A tyrosine sits on a loop of our target, beside strands lined with hydrophobic side chains and bordered by acidic ones. The target is a DUF1934 domain-containing protein from an Oscillospiraceae bacterium, and our binder is a helical miniprotein of 84 residues. Every structure and outcome we discuss is computed, and none is measured.

Here is the target: MKDNAIISLKTLQNIEGESEVNEIELKTKGTFAQKNGKFYIIYEESELTGFEDTTTTIKVTDDMVSMTRSGKFNSRMVFKCGQKRLCSYETPYGVIPVAVNPTRLESKLSEDGGQVNIEYTLDIDNSEYLRNRLNLTVEKTVG

Here is the starting binder: SERERIARLFAKYGVMKPGGGEIARAFGRVVDELMRERPNAARMLRALDRMERRYGSEFDRHAREIHDALRSYAERAAVERAAN

Backbone model:
């Protein structure tokens, strides 16, 4: 599929016990599609994100968002409020179990793009606790 | 093993710091050396010294923990090699 959108992801991250807020930003070209009442956002990762040779697919429904990485690094993280879920997070240096607990999920997507906001906590290998606020923006470039 | 423990410590660091910066990439190269069949302790120590000079003031507690663990391993390996 040909790229038809600009995908922007911004994450604000707090590690438990620290006052500093980490900001992670990505802006890339990708594909935005709607099928059977669901939205799909697909883009290629790069060395700058640490996931070269990896495709990310974000699927958005009324009450769920999933982020799937496929290729060199594989993972699937599912966000559905009220459900704490385990994810096996594949990294270049090993697979880490991560518990994901979404506390807020808001989708304002239409056929023309829009925004998704997710607030969630992560428990990494039962040893580190984080709070994340993710904003995903989709701007179609065609049509 | 100690090598496996350190590699896992670095993997968790990567989950906490997605996107990898200069510090994460530098650690990655040292961890790659650590995981070889016969790690070169002198090469690891030189890389860790360069990291301390360039980035040491920017290390958070997780980066400091990894750096200390790698250095401790490499120093013990260097001593053991000299003793044999």
């Amino acid at each position: 599929m040909k790229d038809n959108a600009i995908i922007s992801l911004k994450t604000l991250q707090n590690i438990e016990g620290e006052s500093e807020v980490n900001e992670i930003e990505l802006k890339t070209k990708g594909t935005f599609a709607q099928k059977n009442g669901k939205f799909y956002i697909i883009y290629e990762e790069s060395e700058l994100t640490g996931f070269e040779d990896t495709t990310t697919t974000i699927k958005v429904t009324d009450d769920m968002v999933s982020m799937t990485r496929s290729g060199k690094f594989n993972s699937r993280m599912v966000f559905k409020c009220g459900q704490k879920r385990l994810c096996s997070y594949e990294t270049p240096y090993g697979v880490i179990p991560v518990a994901v607990n979404p506390t807020r999920l808001e989708s304002k997507l239409s056929e023309d793009g829009g925004q998704v906001n997710i607030e969630y906590t992560l428990d990494i290998d039962n040893s580190e606790y984080l709070r994340n606020r993710l904003n995903l923006t989709v701007e179609k470039t065609v049509g | 093993s100690e090598r496996e423990r350190i590699a896992r410590l670095f993997a968790k660091y990567g989950v906490m710091k997605p996107g990898g910066g200069e510090i994460a990439r530098a650690f990655g190269r040292v961890v790659d050396e650590l995981m070889r069949e016969r790690p070169n302790a002198a090469r690891m120590l030189r890389a860790l010294d360069r990291m301390e000079r360039r980035y040491g003031s920017e290390f958070d507690r997780h980066a400091r923990e990894i750096h200390d663990a790698l250095r401790s391993y490499a120093e013990r390996a260097a001593v053991e090699r000299a003793a044999n």

That tyrosine is the target's Tyr93, and the binder's first two helices both reach it. The first helix also lies across the target's Tyr89, Ile96 and Ile124, while the fourth approaches Glu18 and Glu128. Each design makes substitutions in the template, meaning the best binder so far, and is compared with it.

## Design 1: p.Lys12Glu

We begin in the binder's first helix, where Lys12 lies against the target's Ile96, Ile124 and Asp125 and hydrogen-bonds to Ser127. With glutamate there, predicted affinity decreases sharply. The binder no longer has a reliable placement, so we cannot read new contacts. A negative charge beside Asp125 is the likely problem.

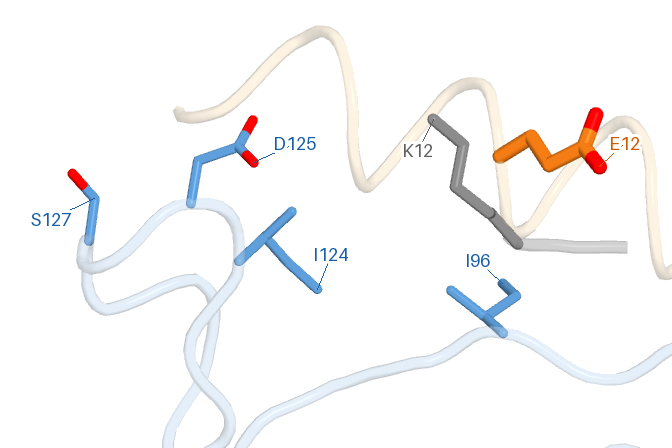
Here p.Lys12Glu appears near Ile96, Ile124, Asp125 and Ser127, with the old side chain gray, the new one orange and target residues blue. The close-ups each come from a single predicted structure, whose polar contacts are dashed; a bond that most other predictions lack is treated as absent in the text.

## Design 2: p.Lys12Val and p.Met16Gln

Lys12 changes again, together with Met16, which rests one turn along against the target's Ile124, Glu128 and Leu130. Predicted affinity decreases, and the pose is uncertain. Valine lacks lysine's reach and charge, and glutamine is more polar than methionine, so either could be responsible.

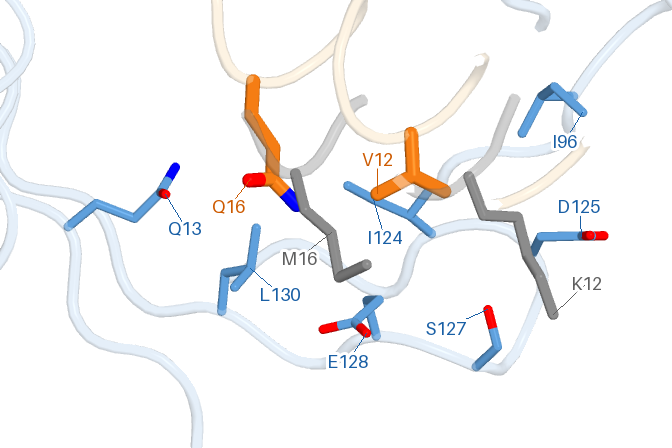
The p.Lys12Val and p.Met16Gln sites are shown with the target's Ile96, Ile124, Asp125, Glu128 and Leu130.

## Design 3: p.Met16Gln

Now we change only Met16, the neighbor of Ile124 and Leu130. This is enough for predicted affinity to decrease, again without a dependable pose. Glutamine is about as long as methionine, which suggests that its polar amide suits these hydrophobic neighbors poorly.

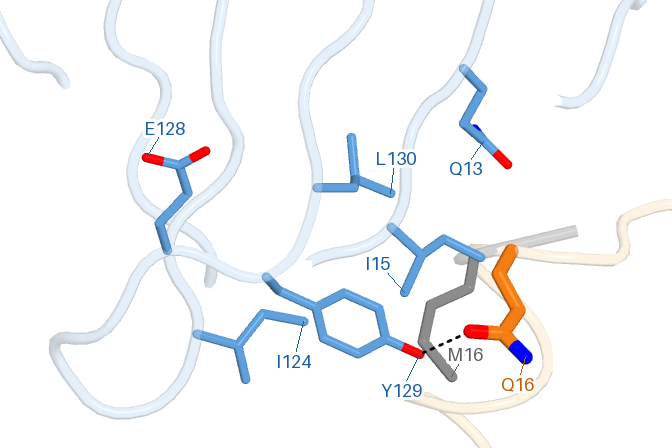
We see p.Met16Gln among the target's Ile124, Glu128 and Leu130.

## Design 4: p.Ala7Glu and p.Pro18Leu

The binder's Ala7 only grazes Tyr93, while Pro18, in the loop after the first helix, sits against the target's Ile24. The pair brings a decrease in predicted affinity. There is no trustworthy pose to tell us whether the added charge or the altered loop is at fault.

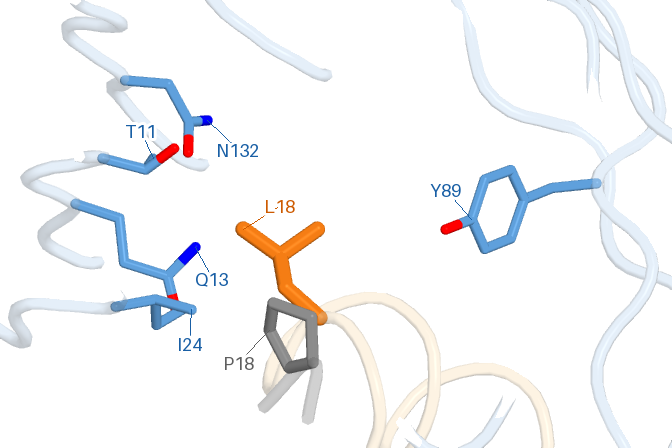
This view shows p.Pro18Leu with the target's Gln13, Ile24 and Tyr89.

## Design 5: p.Val15Glu and p.Val31Phe

Val15 in the first helix nestles among the target's Tyr89, Ile96 and Ile124, and Val31 in the second meets Tyr93. Predicted affinity decreases steeply, and the binder's position becomes unclear. Burying a carboxylate among hydrophobic residues is usually costly, but phenylalanine could also crowd Tyr93, and we cannot separate the effects.

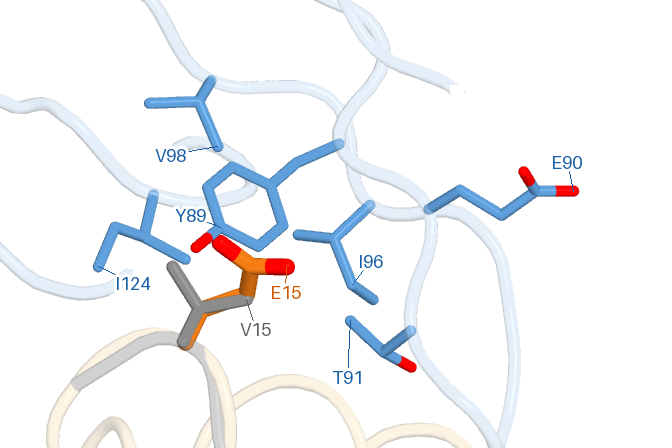
The p.Val15Glu variant is laid onto the earlier design's pose, near Tyr89, Ile96 and Ile124.

## Design 6: p.Met16Thr

We return to Met16 and its contacts with Ile124, Glu128 and Leu130. Threonine gives a decrease in predicted affinity and no settled pose. It is short, branched and partly polar. Taken with glutamine, it suggests that this position prefers a long, nonpolar side chain.

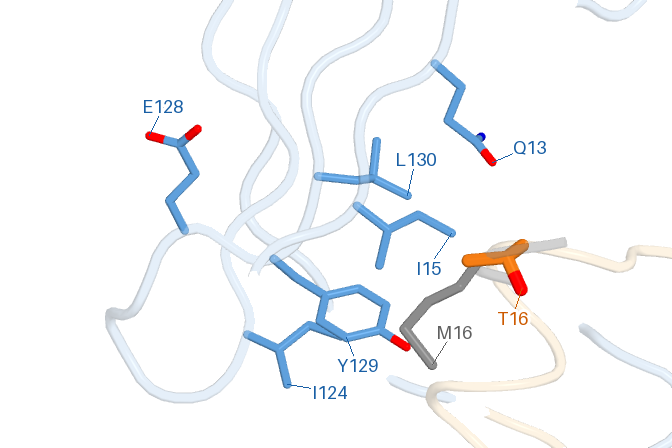
Here is p.Met16Thr beside the target's Ile124, Glu128 and Leu130.

## Design 7: p.Val15Phe and p.Met16Lys

These adjacent binder residues both touch Ile124, with Val15 also meeting Tyr89 and Ile96, and Met16 meeting Glu128 and Leu130. The result is a large decrease in predicted affinity, with no reliable pose. The ring may be too big for valine's space, the lysine may be too polar, or both.

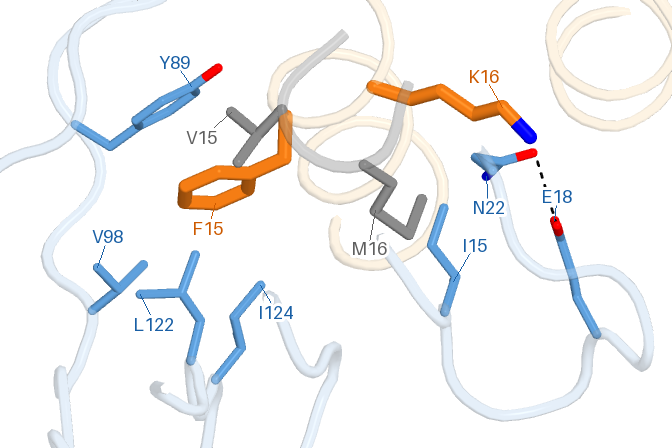
The p.Val15Phe and p.Met16Lys pair is drawn with target residues including Tyr89, Val98 and Ile124.

## Design 8: p.Val31Ile

Val31 leans on Tyr93 from the second helix, and isoleucine adds one carbon to it. Predicted affinity is essentially unchanged. Ile31 keeps the contact, and the binder's Ala7 and Met35 now also lie against the tyrosine. Apparently there is room here, but extra contacts need not bring a benefit. We keep valine.

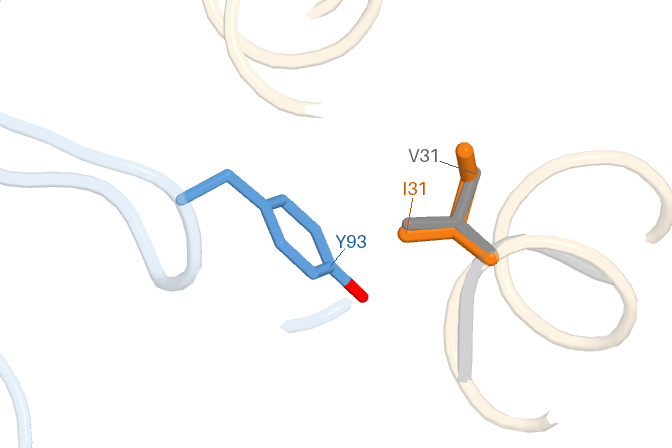
For p.Val31Ile, the old binder is laid onto the new pose beside Tyr93.

## Design 9: p.Pro18Val

This time Pro18, the loop residue against Ile24, changes alone. Predicted affinity holds steady. Val18 only brushes Ile24, so neither that contact nor proline's rigid ring seems essential. The template is still the starting binder.

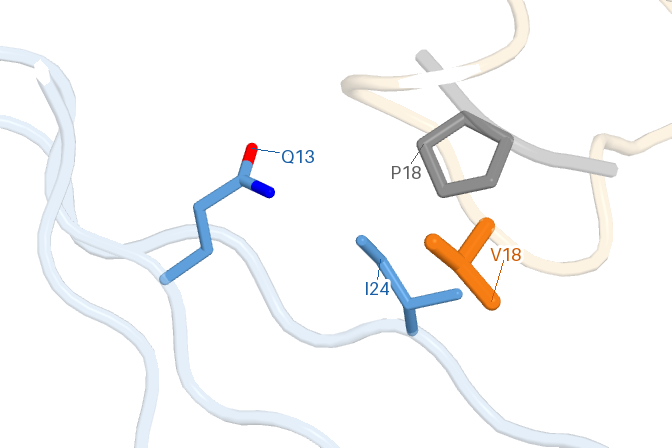
We see p.Pro18Val near the target's Gln13 and Ile24.

## Design 10: p.Lys12Arg and p.Pro18Gly

Here we replace both Lys12, which spans Ile96, Ile124, Asp125 and Ser127, and Pro18 beside Ile24. Predicted affinity increases, and this becomes the template. Arg12 lies along Ile124, Asp125 and Ser127 and forms a salt bridge with Asp125, while Gly18 lightly touches the target's Thr49 and Phe51. The charge pairing may help, as may a more flexible loop, but neither can take the credit alone.

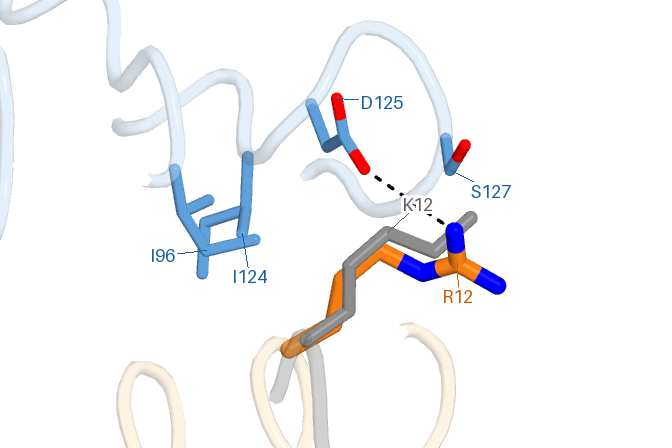
This view shows p.Lys12Arg with the target's Ile96, Ile124, Asp125 and Ser127.

## Design 11: p.Gly14Ile

Gly14, in the binder's first helix, makes no consistent contact with the target. With isoleucine, predicted affinity increases greatly, and we carry the substitution forward. Ile14 reaches the target's Phe51, Phe73 and Tyr93, and Arg12 now touches Ile96. The likely explanation is that a hydrophobic side chain fills empty space among aromatic rings. Replacing glycine may also steady the helix.

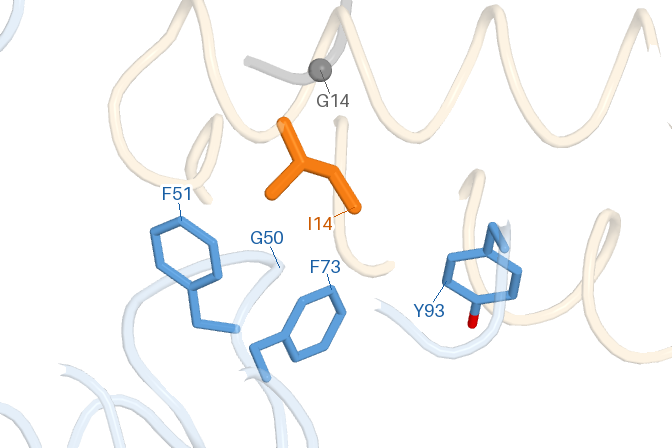
Here p.Gly14Ile appears among the target's Phe51, Phe73 and Tyr93.

## Design 12: p.Met16Lys and p.Gly28Ile

In this template, Met16 touches Ile124, Glu128 and Leu130, and its backbone hydrogen-bonds to the target's Gln13. Gly28, in the second helix, skims Tyr93. Changing both makes predicted affinity decrease.

Lys16 keeps methionine's contacts and adds a salt bridge to Glu128, Ile28 still only skims Tyr93, and the binder's Gly19 gains a backbone hydrogen bond to Thr49. However, the binder's Arg61 and His62 lose their polar bonds to Glu128, and Ile14 loses Tyr93. Lysine may compete for the glutamate, or isoleucine may nudge the helices. A new salt bridge has to be weighed against what is lost around it.

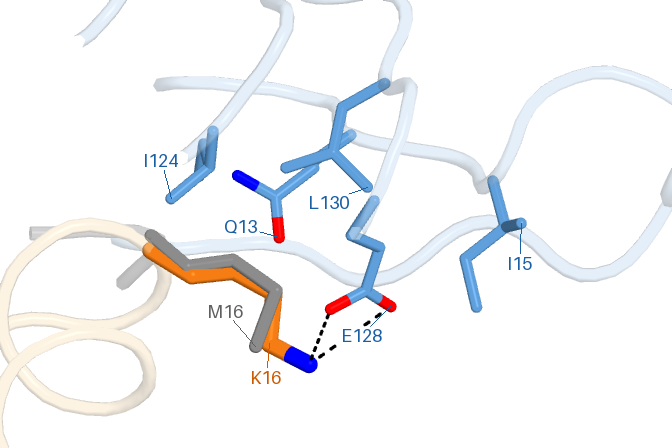
We see p.Met16Lys with the target's Gln13, Ile124, Glu128 and Leu130.

## Design 13: p.Ala7Arg

Ala7 sits early in the first helix, just within reach of Tyr93. Arginine produces an increase in predicted affinity and joins the template. Arg7 lies against the tyrosine, probably because its long side chain can cover a surface that alanine hardly reaches.

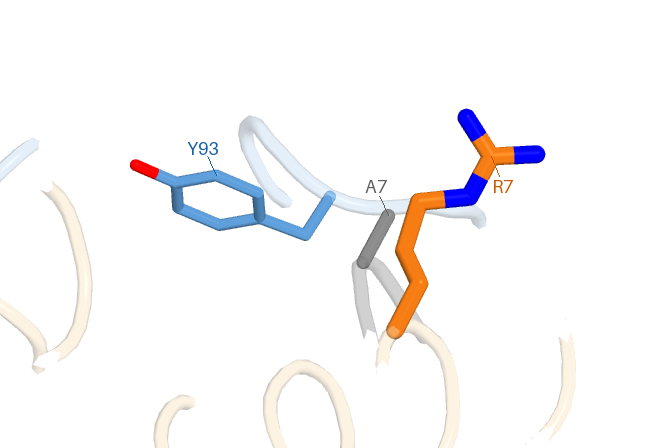
This view shows p.Ala7Arg next to the target's Tyr93.

## Design 14: p.Arg8Tyr

Next door, the binder's Arg8 rests on Ile96 and forms a salt bridge with Asp125. Predicted affinity decreases when tyrosine replaces it. Tyr8 keeps Ile96 and hydrogen-bonds to Asp125, but the charge pairing is gone. Arg12 also loses its salt bridge to Asp125 and trades its packing against Ser127 for a hydrogen bond, while Ala11 gains the target's Gly94. The aspartate appears to prefer a positive partner over a neutral hydroxyl.

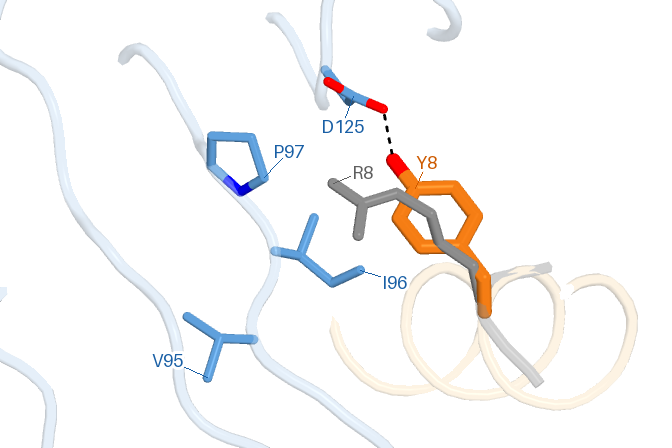
Here is p.Arg8Tyr near the target's Val95, Ile96, Pro97 and Asp125.

## Design 15: p.Arg12Lys

Arg12 touches Ile96, Ile124 and Ser127 and pairs with Asp125, and we now restore the original lysine. We see no real change in predicted affinity, so arginine stays. Lys12 lies along Ile96, Ile124 and Asp125 and hydrogen-bonds to Ser127, without the salt bridge. Either long, positive side chain seems to serve. This hints that Gly18 contributed in design 10, although the template has changed since then.

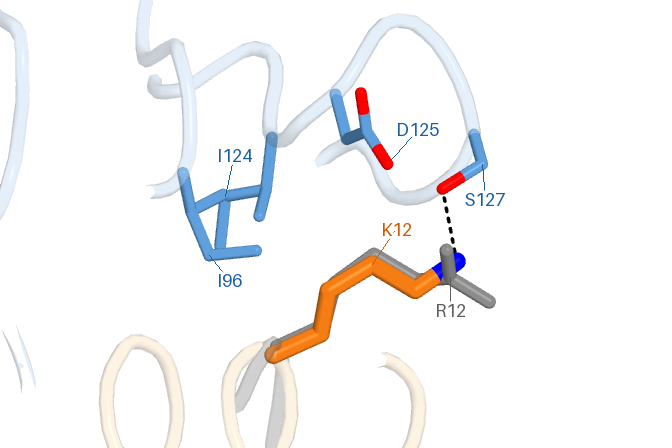
We see p.Arg12Lys with the target's Ile96, Ile124, Asp125 and Ser127.

## Design 16: p.Arg7Met and p.Phe10Met

The binder's Arg7 and Phe10 both lie against Tyr93. With methionine at each, predicted affinity stays about level, and the template is retained. Both methionines keep the tyrosine contact. Elsewhere, Ala11 gains Thr91, Arg8 loses Ile96, Gly28 loses a backbone hydrogen bond to Tyr93, and Arg12 switches to hydrogen bonding with Ser127. Covering the tyrosine may matter more than charge or aromaticity, though the two substitutions could offset each other.

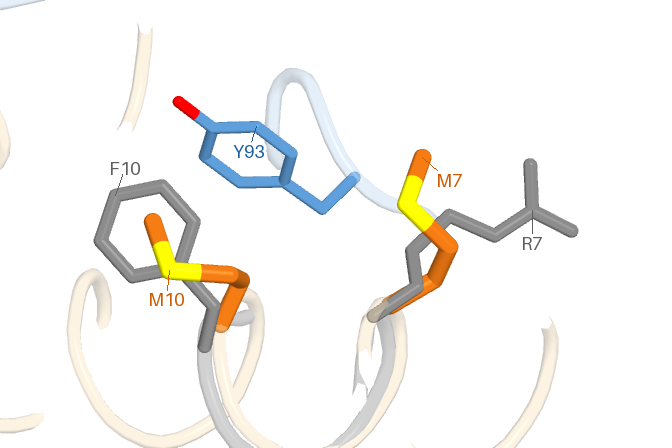
The p.Arg7Met and p.Phe10Met pair is shown beside the target's Tyr93.

## What the target wants

The best binder overall is design 13, carrying p.Ala7Arg, p.Lys12Arg, p.Gly14Ile and p.Pro18Gly. Its predicted affinity is far above that of the start, and its interface is modelled with confidence.

Here is its sequence: SERERIRRLFARYIVMKGGGGEIARAFGRVVDELMRERPNAARMLRALDRMERRYGSEFDRHAREIHDALRSYAERAAVERAAN

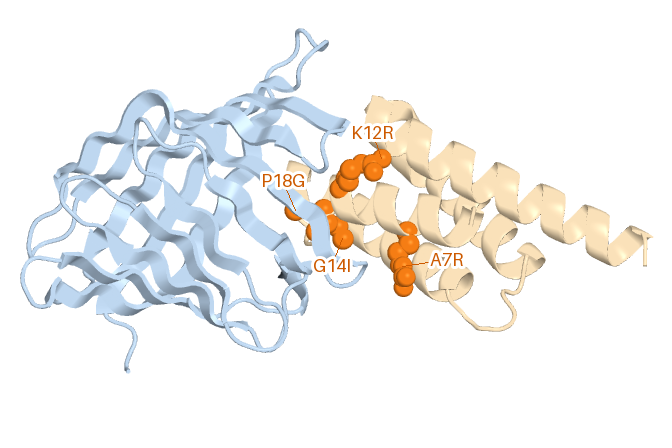
The whole final complex shows the target in pale blue, the binder in pale orange and the side chains that differ from the start as orange spheres.

The predictions favor a first helix with a hydrophobic center. Isoleucine at binder position 14 gives the largest single gain, and in the final model it touches the target's Thr91 and Tyr93. Val15 sits among Tyr89, Ile96 and Ile124, and is changed only in pairs, both of which fare badly. Position 16 favors long, nonpolar methionine against Ile124 and Leu130.

Around the target's Tyr93, the predictions favor coverage, with a long side chain at binder position 7, support from Phe10 and Ala11, and valine or isoleucine at 31. The binder's Asp32 and the backbone of Gly28 add hydrogen bonds. Loop position 18 appears able to do without proline.

Along the acidic border, the predictions favor arginine at binder position 8 and arginine or lysine at 12, facing the target's Asp125. The binder's Arg61 and His62 engage Glu128, though neither is varied here. The predictions argue against a negative charge at 12, glutamine or threonine at 16, and giving up the positive charge at 8 for tyrosine.